A leucine on a strand of the target, a PAS sensor protein, sits at the heart of this binding site, with greasy side chains beside it and charged ones around the rim. The binder, a 94-residue minibinder, lays its first helix across this surface.

The target's sequence is: MFVVQKDNGVIPRILTQILDSCVNGVTLSDPDLEDSPIVYANKAFADMCGYEPNEIIGRNCRFLQGSDREQPGLDRLRAAIKKGEPVEVTLRNYRKNGELFHNRLVVKPLLDERGNVVYFLGVQYDITQQVAAQEEIKILTEKLNMDSV

The starting binder's sequence is: SLTEDEMHLIDDLIKFMLMGLIAYKESKNLGEWQKKVKKLFIEIVDGNKMMKAKRKEVIKVIDDVLKASNGVEFTSSNVGKILVSIAVNTAKAV

Structure prediction before any mutation:
């Protein structure tokens, strides 16, 4: 049964196999249900955040923020979701074990032929190593500039 | 590791496949579905940097796959296979 029925987002097995082979987290959220809960998540998302599928389905993805509720990009994300527009943000998220990770989240509306949002697609990339590398380069550059003065 | 452009490519190919499944539910037959899917694909191509840079090649991909799919039974399984074929071959072309 297909995504258009909105009855648990049944995705054909071959497409699920492709999505589960990705290193990217993939989620579908249903805006017609209260608080836009996640109704599908692939294996990579579960592995990334450290939660079991039954701990993910039925929840709004904000649970990954924990108590870290004031971050750059959250206003942009909320505005884009309200308008049904695509958005890209990087959020501080926390795995089940409490470990911080940097989630590059892309949200895209999936539309029916009338232009109504049927689902929001979330694509997540764990960019924690990239963020750490950029911080090290920044710190080294600042030290080099101070030493040359 | 993936570049920003490669991440956007993957994002848009996933979107394409999922919206193609939405279109399947809204379509009465294979021909109607193929028309909607091509329109959807062109819109995604024109909004994606890597696909737009190879527009001629990626449009050929969907045209070839859809032509090869003529006459198949209109089912969710076959639709899914067609969508995956388009996505995989587009990724190869860019």
């Amino acid at each position: 049964m297909f995504v258009v029925q909105k009855d648990n987002g049944v995705i054909p097995r071959i497409l699920t196999q492709i999505l589960d082979s990705c290193v990217n987290g993939v989620t579908l959220s249903d805006p017609d249900l209260e608080d836009s809960p996640i109704v599908y998540a692939n294996k990579a998302f579960a592995d990334m955040c450290g939660y079991e599928p039954n701990e993910i389905i039925g929840r709004n993805c904000r649970f990954l923020q924990g108590s870290d509720r004031e971050q750059p990009g959250l206003d942009r994300l909320r505005a884009a979701i309200k308008k049904g527009e695509p958005v890209e943000v990087t959020l501080r998220n926390y795995r089940k074990n409490g470990e911080l990770f940097h989630n590059r989240l892309v949200v895209k509306p999936l539309l029916d032929e009338r232009g109504n949002v049927v689902y929001f697609l979330g694509v997540q990339y764990d960019i924690t190593q990239q963020v750490a590398a950029q911080e090290e380069i920044k710190i080294l550059t600042e030290k080099l500039n101070m030493d040359s003065v | 590791s993936l570049t920003e452009d490669e991440m956007h490519l993957i994002d848009d190919l996933i979107k394409f496949m999922l919206m193609g499944l939405i279109a399947y539910k809204e379509s009465k037959n294979l021909g109607e579905w193929q028309k909607k899917v091509k329109k959807l694909f062109i819109e995604i191509v024109d909004g994606n940097k890597m696909m737009k840079a190879k527009r001629k090649e990626v449009i050929k991909v969907i045209d070839d796959v859809l032509k090869a799919s003529n006459g198949v039974e209109f089912t969710s399984s076959n639709v899914g296979k067609i969508l995956v074929s388009i996505a995989v071959n587009t990724a190869k072309a860019v």

Every structure and binding effect here is computed rather than measured. Each variant is made from, and compared with, the best design so far, called the template.

Binder Leu18, in the first helix, rests against target Leu110 and Leu121. Would the L18I variant be preferred over the template for engaging the target? No, the template is predicted to bind better. The variant has no reliable modelled pose, so its contacts are unknown. Isoleucine is just as greasy but branches next to the backbone, which may keep it from reaching as well toward the target's strands.

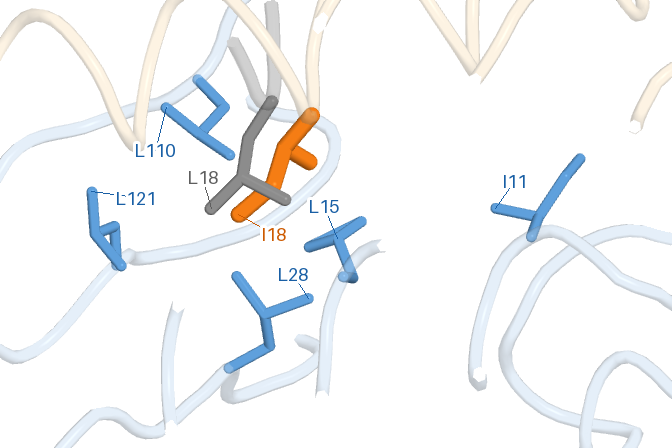
L18I is shown with the old side chain in gray, the new one in orange, and target Ile11, Leu15, Leu28, Leu110 and Leu121 in blue. Each close-up shows one of several predicted models, with close polar atoms joined by dashes; only those that persist from model to model count as bonds in the text.

Next door, binder Met17 lies against Leu15 in a target helix. Hypothetically, would M17V make this binder worse at binding the target or better? Far worse, by prediction, and the complex cannot be placed with confidence. Valine is shorter and less at home in a helix, so it probably fails to span the gap that methionine fills.

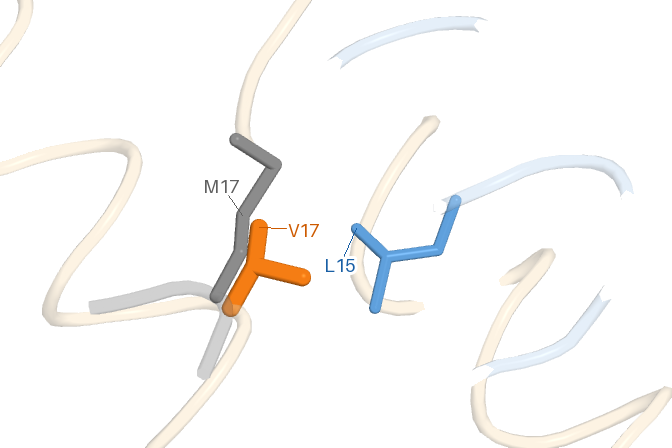
M17V is shown beside target Leu15.

In the binder's second helix, Lys36 forms a salt bridge with target Glu113. Is K36R a neutral change as far as binding goes? No, it is predicted to be detrimental. No trustworthy pose emerges to explain why. Since the positive charge is kept, the broader, flatter tip of arginine may simply fit less well beside this loop.

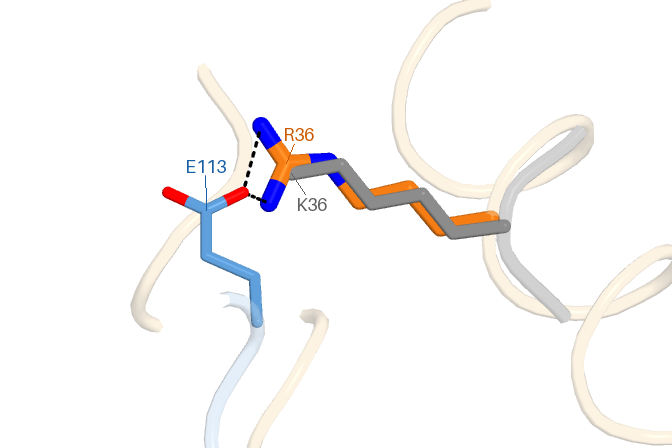
K36R appears with target Glu113.

Binder Glu26 presses against target Asp112 and Glu113, despite sharing their charge, and hydrogen bonds to the backbone of Glu113. Would E26K be preferred over the template? No, the template has the better computed binding, and the variant's placement is uncertain. Lysine looks like a natural partner for an acidic loop, but the existing packing and backbone bond may be worth more than the charge reversal.

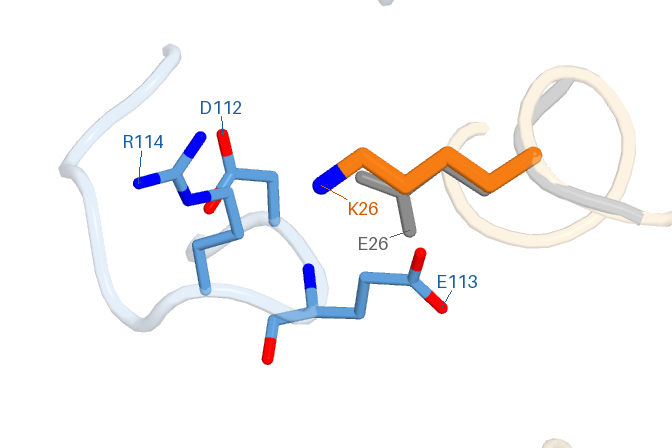
E26K is laid onto the template's pose, near target Asp112, Glu113 and Arg114.

Binder Met19 also leans on target Leu110. Would M19F weaken binding or strengthen it? It is predicted to weaken it greatly, leaving no dependable picture of the interface. A rigid ring may be unable to settle against this leucine the way a flexible methionine can.

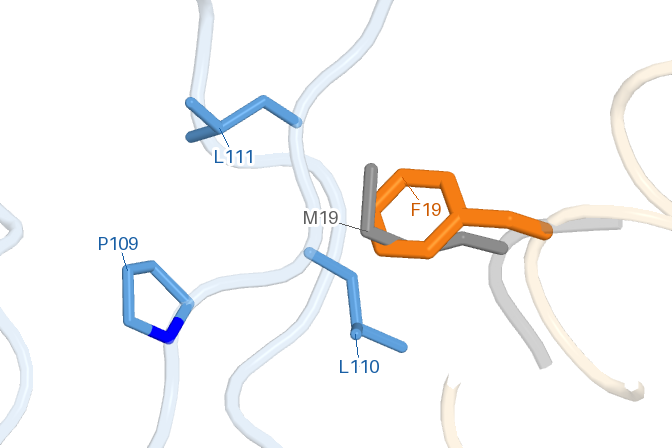
M19F is drawn with target Pro109, Leu110 and Leu111.

Earlier in the first helix, binder Asp12 makes a salt bridge with target Lys108. Is D12L neutral for binding? No, the computed effect is strongly detrimental. Although the new contacts cannot be established, leucine has no charge with which to pair with a lysine, and losing that bridge is the likely cost.

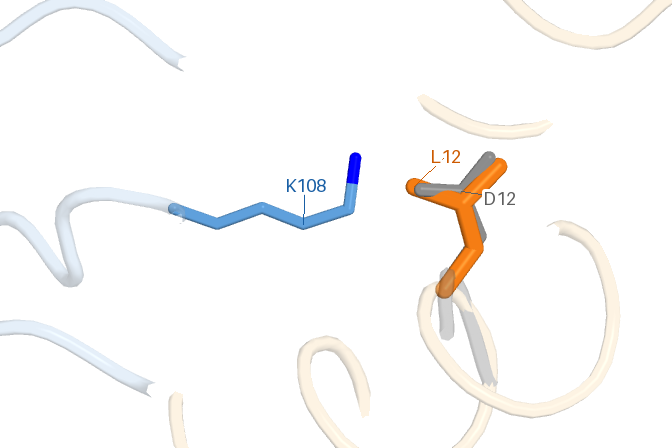
D12L is overlaid on the template's pose beside target Lys108.

Binder Ile22 nestles against target Val4 and Leu110. Would the I22Y variant engage the target better than the template does? No, the template is expected to bind far better. The variant finds no convincing pose, perhaps because a long ring with a polar tip is too much for a space suited to a compact, greasy side chain.

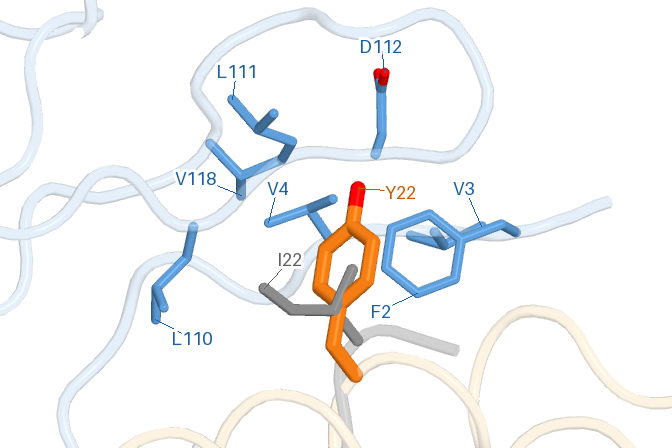
I22Y is shown among target residues including Phe2, Val4, Leu110 and Val118.

Near the start of the first helix, binder Met7 touches target Arg104 and Tyr125, with a backbone hydrogen bond to the latter. Would M7F make binding worse or better? Worse, in the prediction, with the bound arrangement unresolved. Aromatic rings can stack on arginine and tyrosine, but only at suitable angles, and this spot may favor a chain that bends.

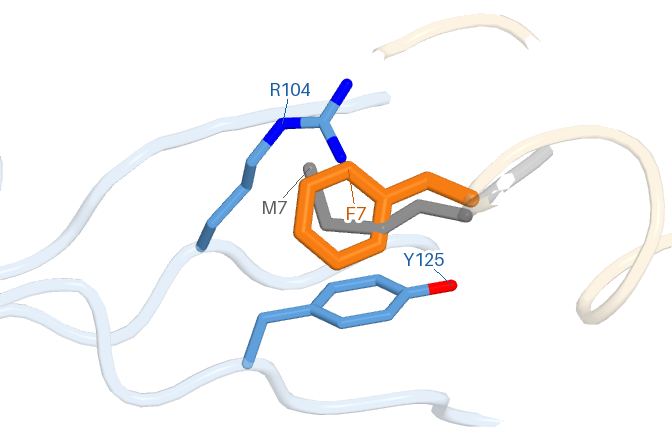
M7F appears with target Arg104 and Tyr125.

Binder Lys25 lies along Val4 and Gln5, near the target's amino terminus. Does K25T leave binding as it is? No, it is predicted to be very harmful. There is no firm pose to inspect, but threonine is probably too short to reach this segment, and it is also a poorer helix former.

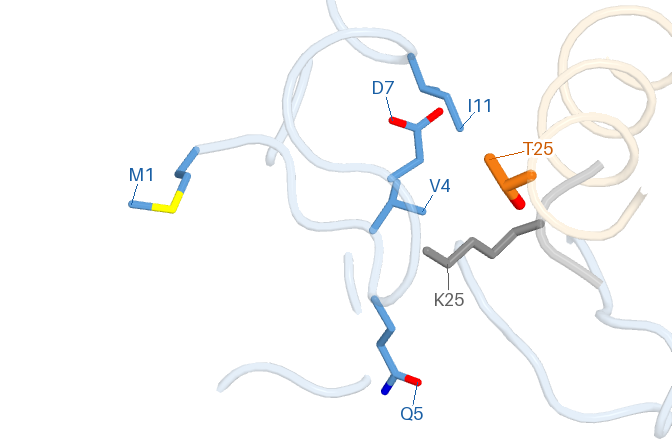
K25T is drawn with target Met1, Val4, Gln5, Asp7 and Ile11.

Binder Leu21 sits against target Pro12 and Leu15. Would L21F be preferred over the template? No, their predicted binding is about the same, so leucine stays. The ring keeps both partners and also reaches target Val10 and Ile11. Extra contact with this loop seems to add little, possibly because it lies at the edge of the site.

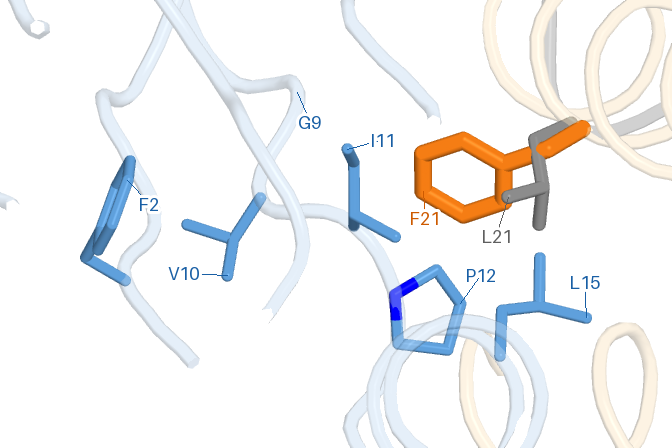
L21F is shown with target residues including Val10, Ile11, Pro12 and Leu15.

Back at binder Met7, which rests on target Arg104 and Tyr125, would M7W hurt binding or help it? It is predicted to hurt, and again no reliable pose results. With both phenylalanine and tryptophan falling short, a slim, flexible side chain appears to suit this position more than an aromatic one.

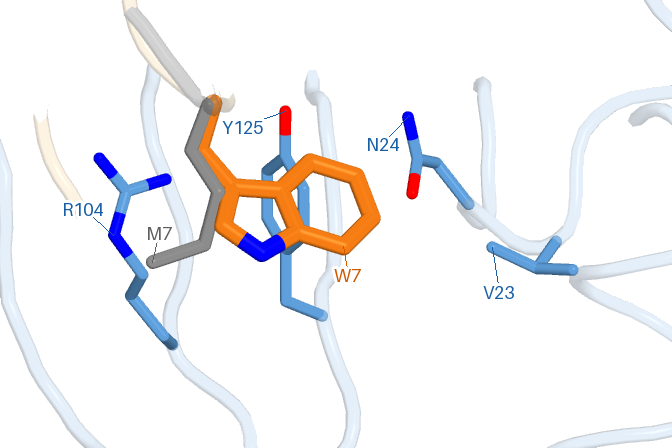
M7W is laid onto the template's pose, with target Val23, Asn24, Arg104 and Tyr125.

Binder Tyr24 belongs to the first helix but makes no lasting contact with the target. Is Y24V a neutral change? Yes, it is computed to be about neutral, and the template is kept. Valine makes no lasting contact either, which probably explains why so different a shape is tolerated.

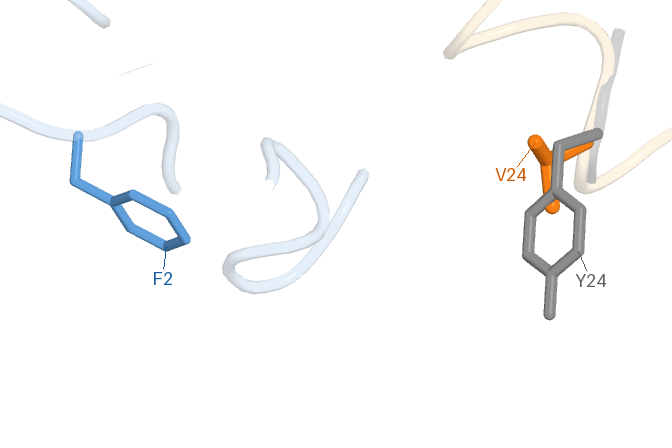
Y24V is drawn with target Phe2.

Binder Lys15 lies against target Lys108. Would the K15L variant be favored over the template? No, neither is predicted to bind appreciably better, and the change is not carried forward. The leucine touches target Lys108 and Leu121, while binder Lys81 gains contact with target Ile14. The positive charge seems dispensable, but what leucine offers in exchange apparently brings no net benefit.

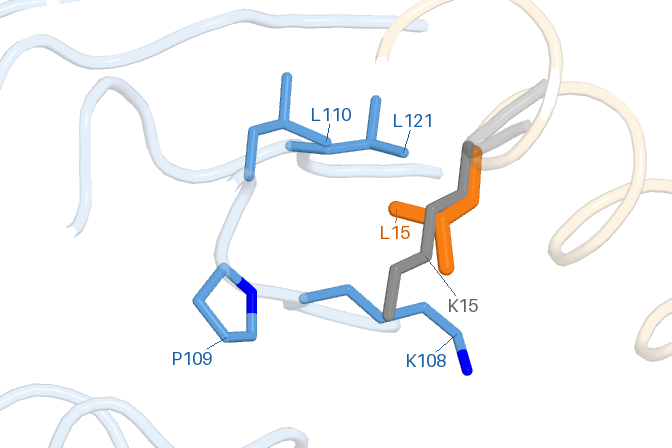
K15L appears with target Lys108, Pro109, Leu110 and Leu121.

Returning to binder Met17 and its contact with target Leu15, would M17Y make for a worse binder or a better one? A much worse one, according to the prediction. The variant's position on the target is unclear, though the ring may crowd the target helix. Both a smaller and a larger replacement fare badly, suggesting a need for methionine's narrow, adaptable reach.

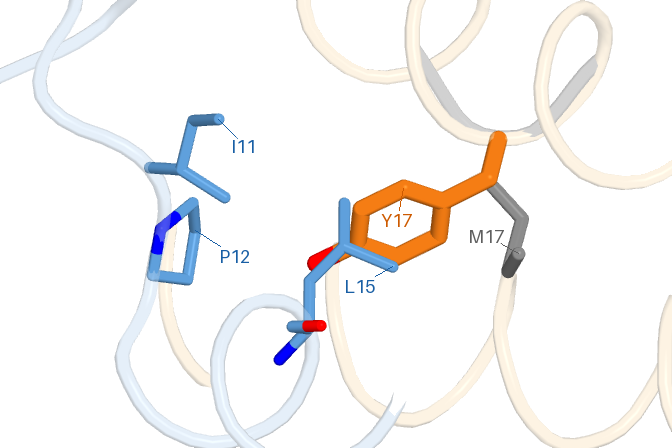
M17Y is overlaid on the template's pose near target Ile11, Pro12 and Leu15.

At binder Lys15, whose partner is still target Lys108, is K15Y neutral as far as binding goes? No, it is predicted to be highly beneficial, and this variant becomes the template. Tyr15 keeps the contact with target Lys108 and extends over Leu110 and Leu121. Elsewhere, binder Ile14 meets target Val123 and binder Lys25 meets target Phe2, while binder His8 loses its hydrogen bond to target Arg104. Leucine removes the same charge without a gain, so the likelier cause is the broad ring covering both the lysine's stalk and the greasy patch beside it.

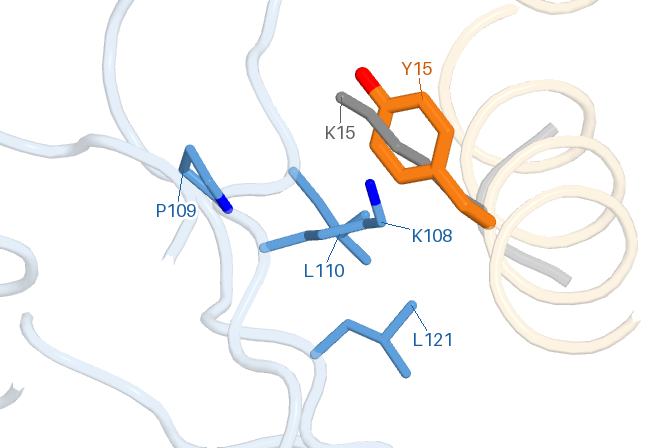
K15Y is shown with target Lys108, Pro109, Leu110 and Leu121.

In the binder's fourth helix, Val88 has no consistent contact with the target. Would adding V88Q be preferred over the template, which now carries Tyr15? Yes, the variant is predicted to bind better, and it becomes the template in turn. Gln88 only grazes target Ile18. Binder Lys81 picks up target Ile14, and binder Lys25 lets go of target Phe2. These small shifts do not clearly explain the gain, though glutamine may suit a helical, partly exposed position better than valine.

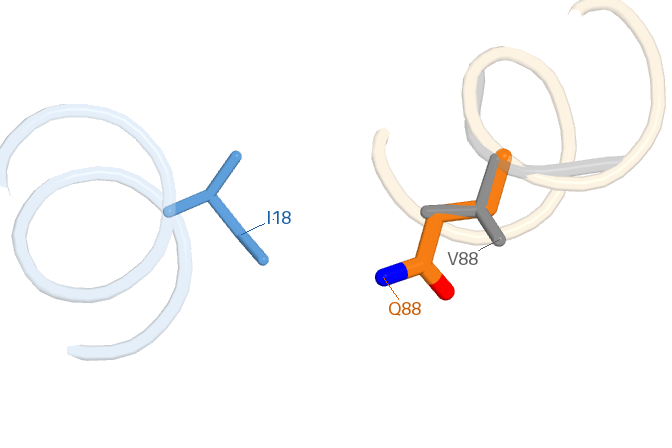
V88Q is drawn beside target Ile18.

The template, now K15Y+V88Q, still has Leu18 against target Leu110 and Leu121. Hypothetically, would L18F make binding worse or better? Better, as computed, and the change is kept. Phe18 retains both partners and adds target Ile11, Leu15, Leu19, Val26 and Leu28, while binder Asp11 loses touch with target Val123. The ring seems to fill a hydrophobic pocket between the target's helix and strands. Set beside the loss with isoleucine, this suggests that reach and shape matter here, beyond greasiness alone.

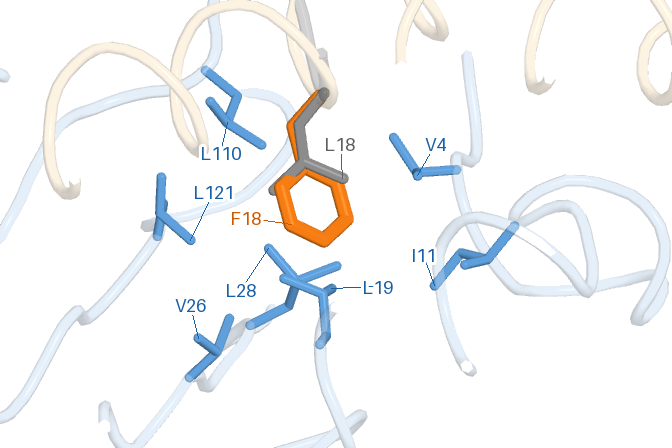
L18F is shown among target Val4, Ile11, Leu19, Val26, Leu28, Leu110 and Leu121.

Which design comes out best overall? It is K15Y+L18F+V88Q, which is predicted to bind far better than the starting binder and has a confidently modelled interface.

Its sequence is: SLTEDEMHLIDDLIYFMFMGLIAYKESKNLGEWQKKVKKLFIEIVDGNKMMKAKRKEVIKVIDDVLKASNGVEFTSSNVGKILVSIAQNTAKAV

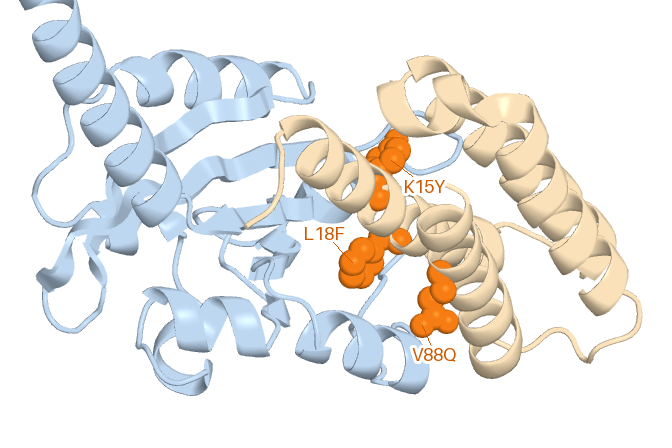
The whole final complex has the target in pale blue and the binder in pale orange, with the side chains of K15Y+L18F+V88Q as orange spheres.

What, then, does this target want from a binder? The predictions favor a helix with a well-filled hydrophobic center. Binder Phe18 reaches between the target's helix and strands, and binder Tyr15 covers target Lys108, Leu110 and Leu121. Around them, binder Ile14, Met17, Met19, Leu21 and Ile22 complete the greasy face, with Met7 farther along against target Arg104 and Tyr125. In the fourth helix, binder Val84 rests on the target's helix, and glutamine is favored over valine at position 88.

At the rim, the modelled interface uses salt bridges from binder Asp11, Asp12, Lys25 and Lys36 to target Arg104, Lys108, Asp7 and Glu113, respectively. The predictions favor leaving this edge intact, since leucine at binder position 12, threonine at 25, lysine at 26 and even arginine at 36 all fare worse. They also argue against the aromatic rings tried at binder positions 7, 17, 19 and 22, and against branching next to the backbone at 17 and 18, while positions 21 and 24 tolerate the replacements tried. Rings are favored where there is open hydrophobic surface to cover, and flexible or compact side chains where the fit already seems close.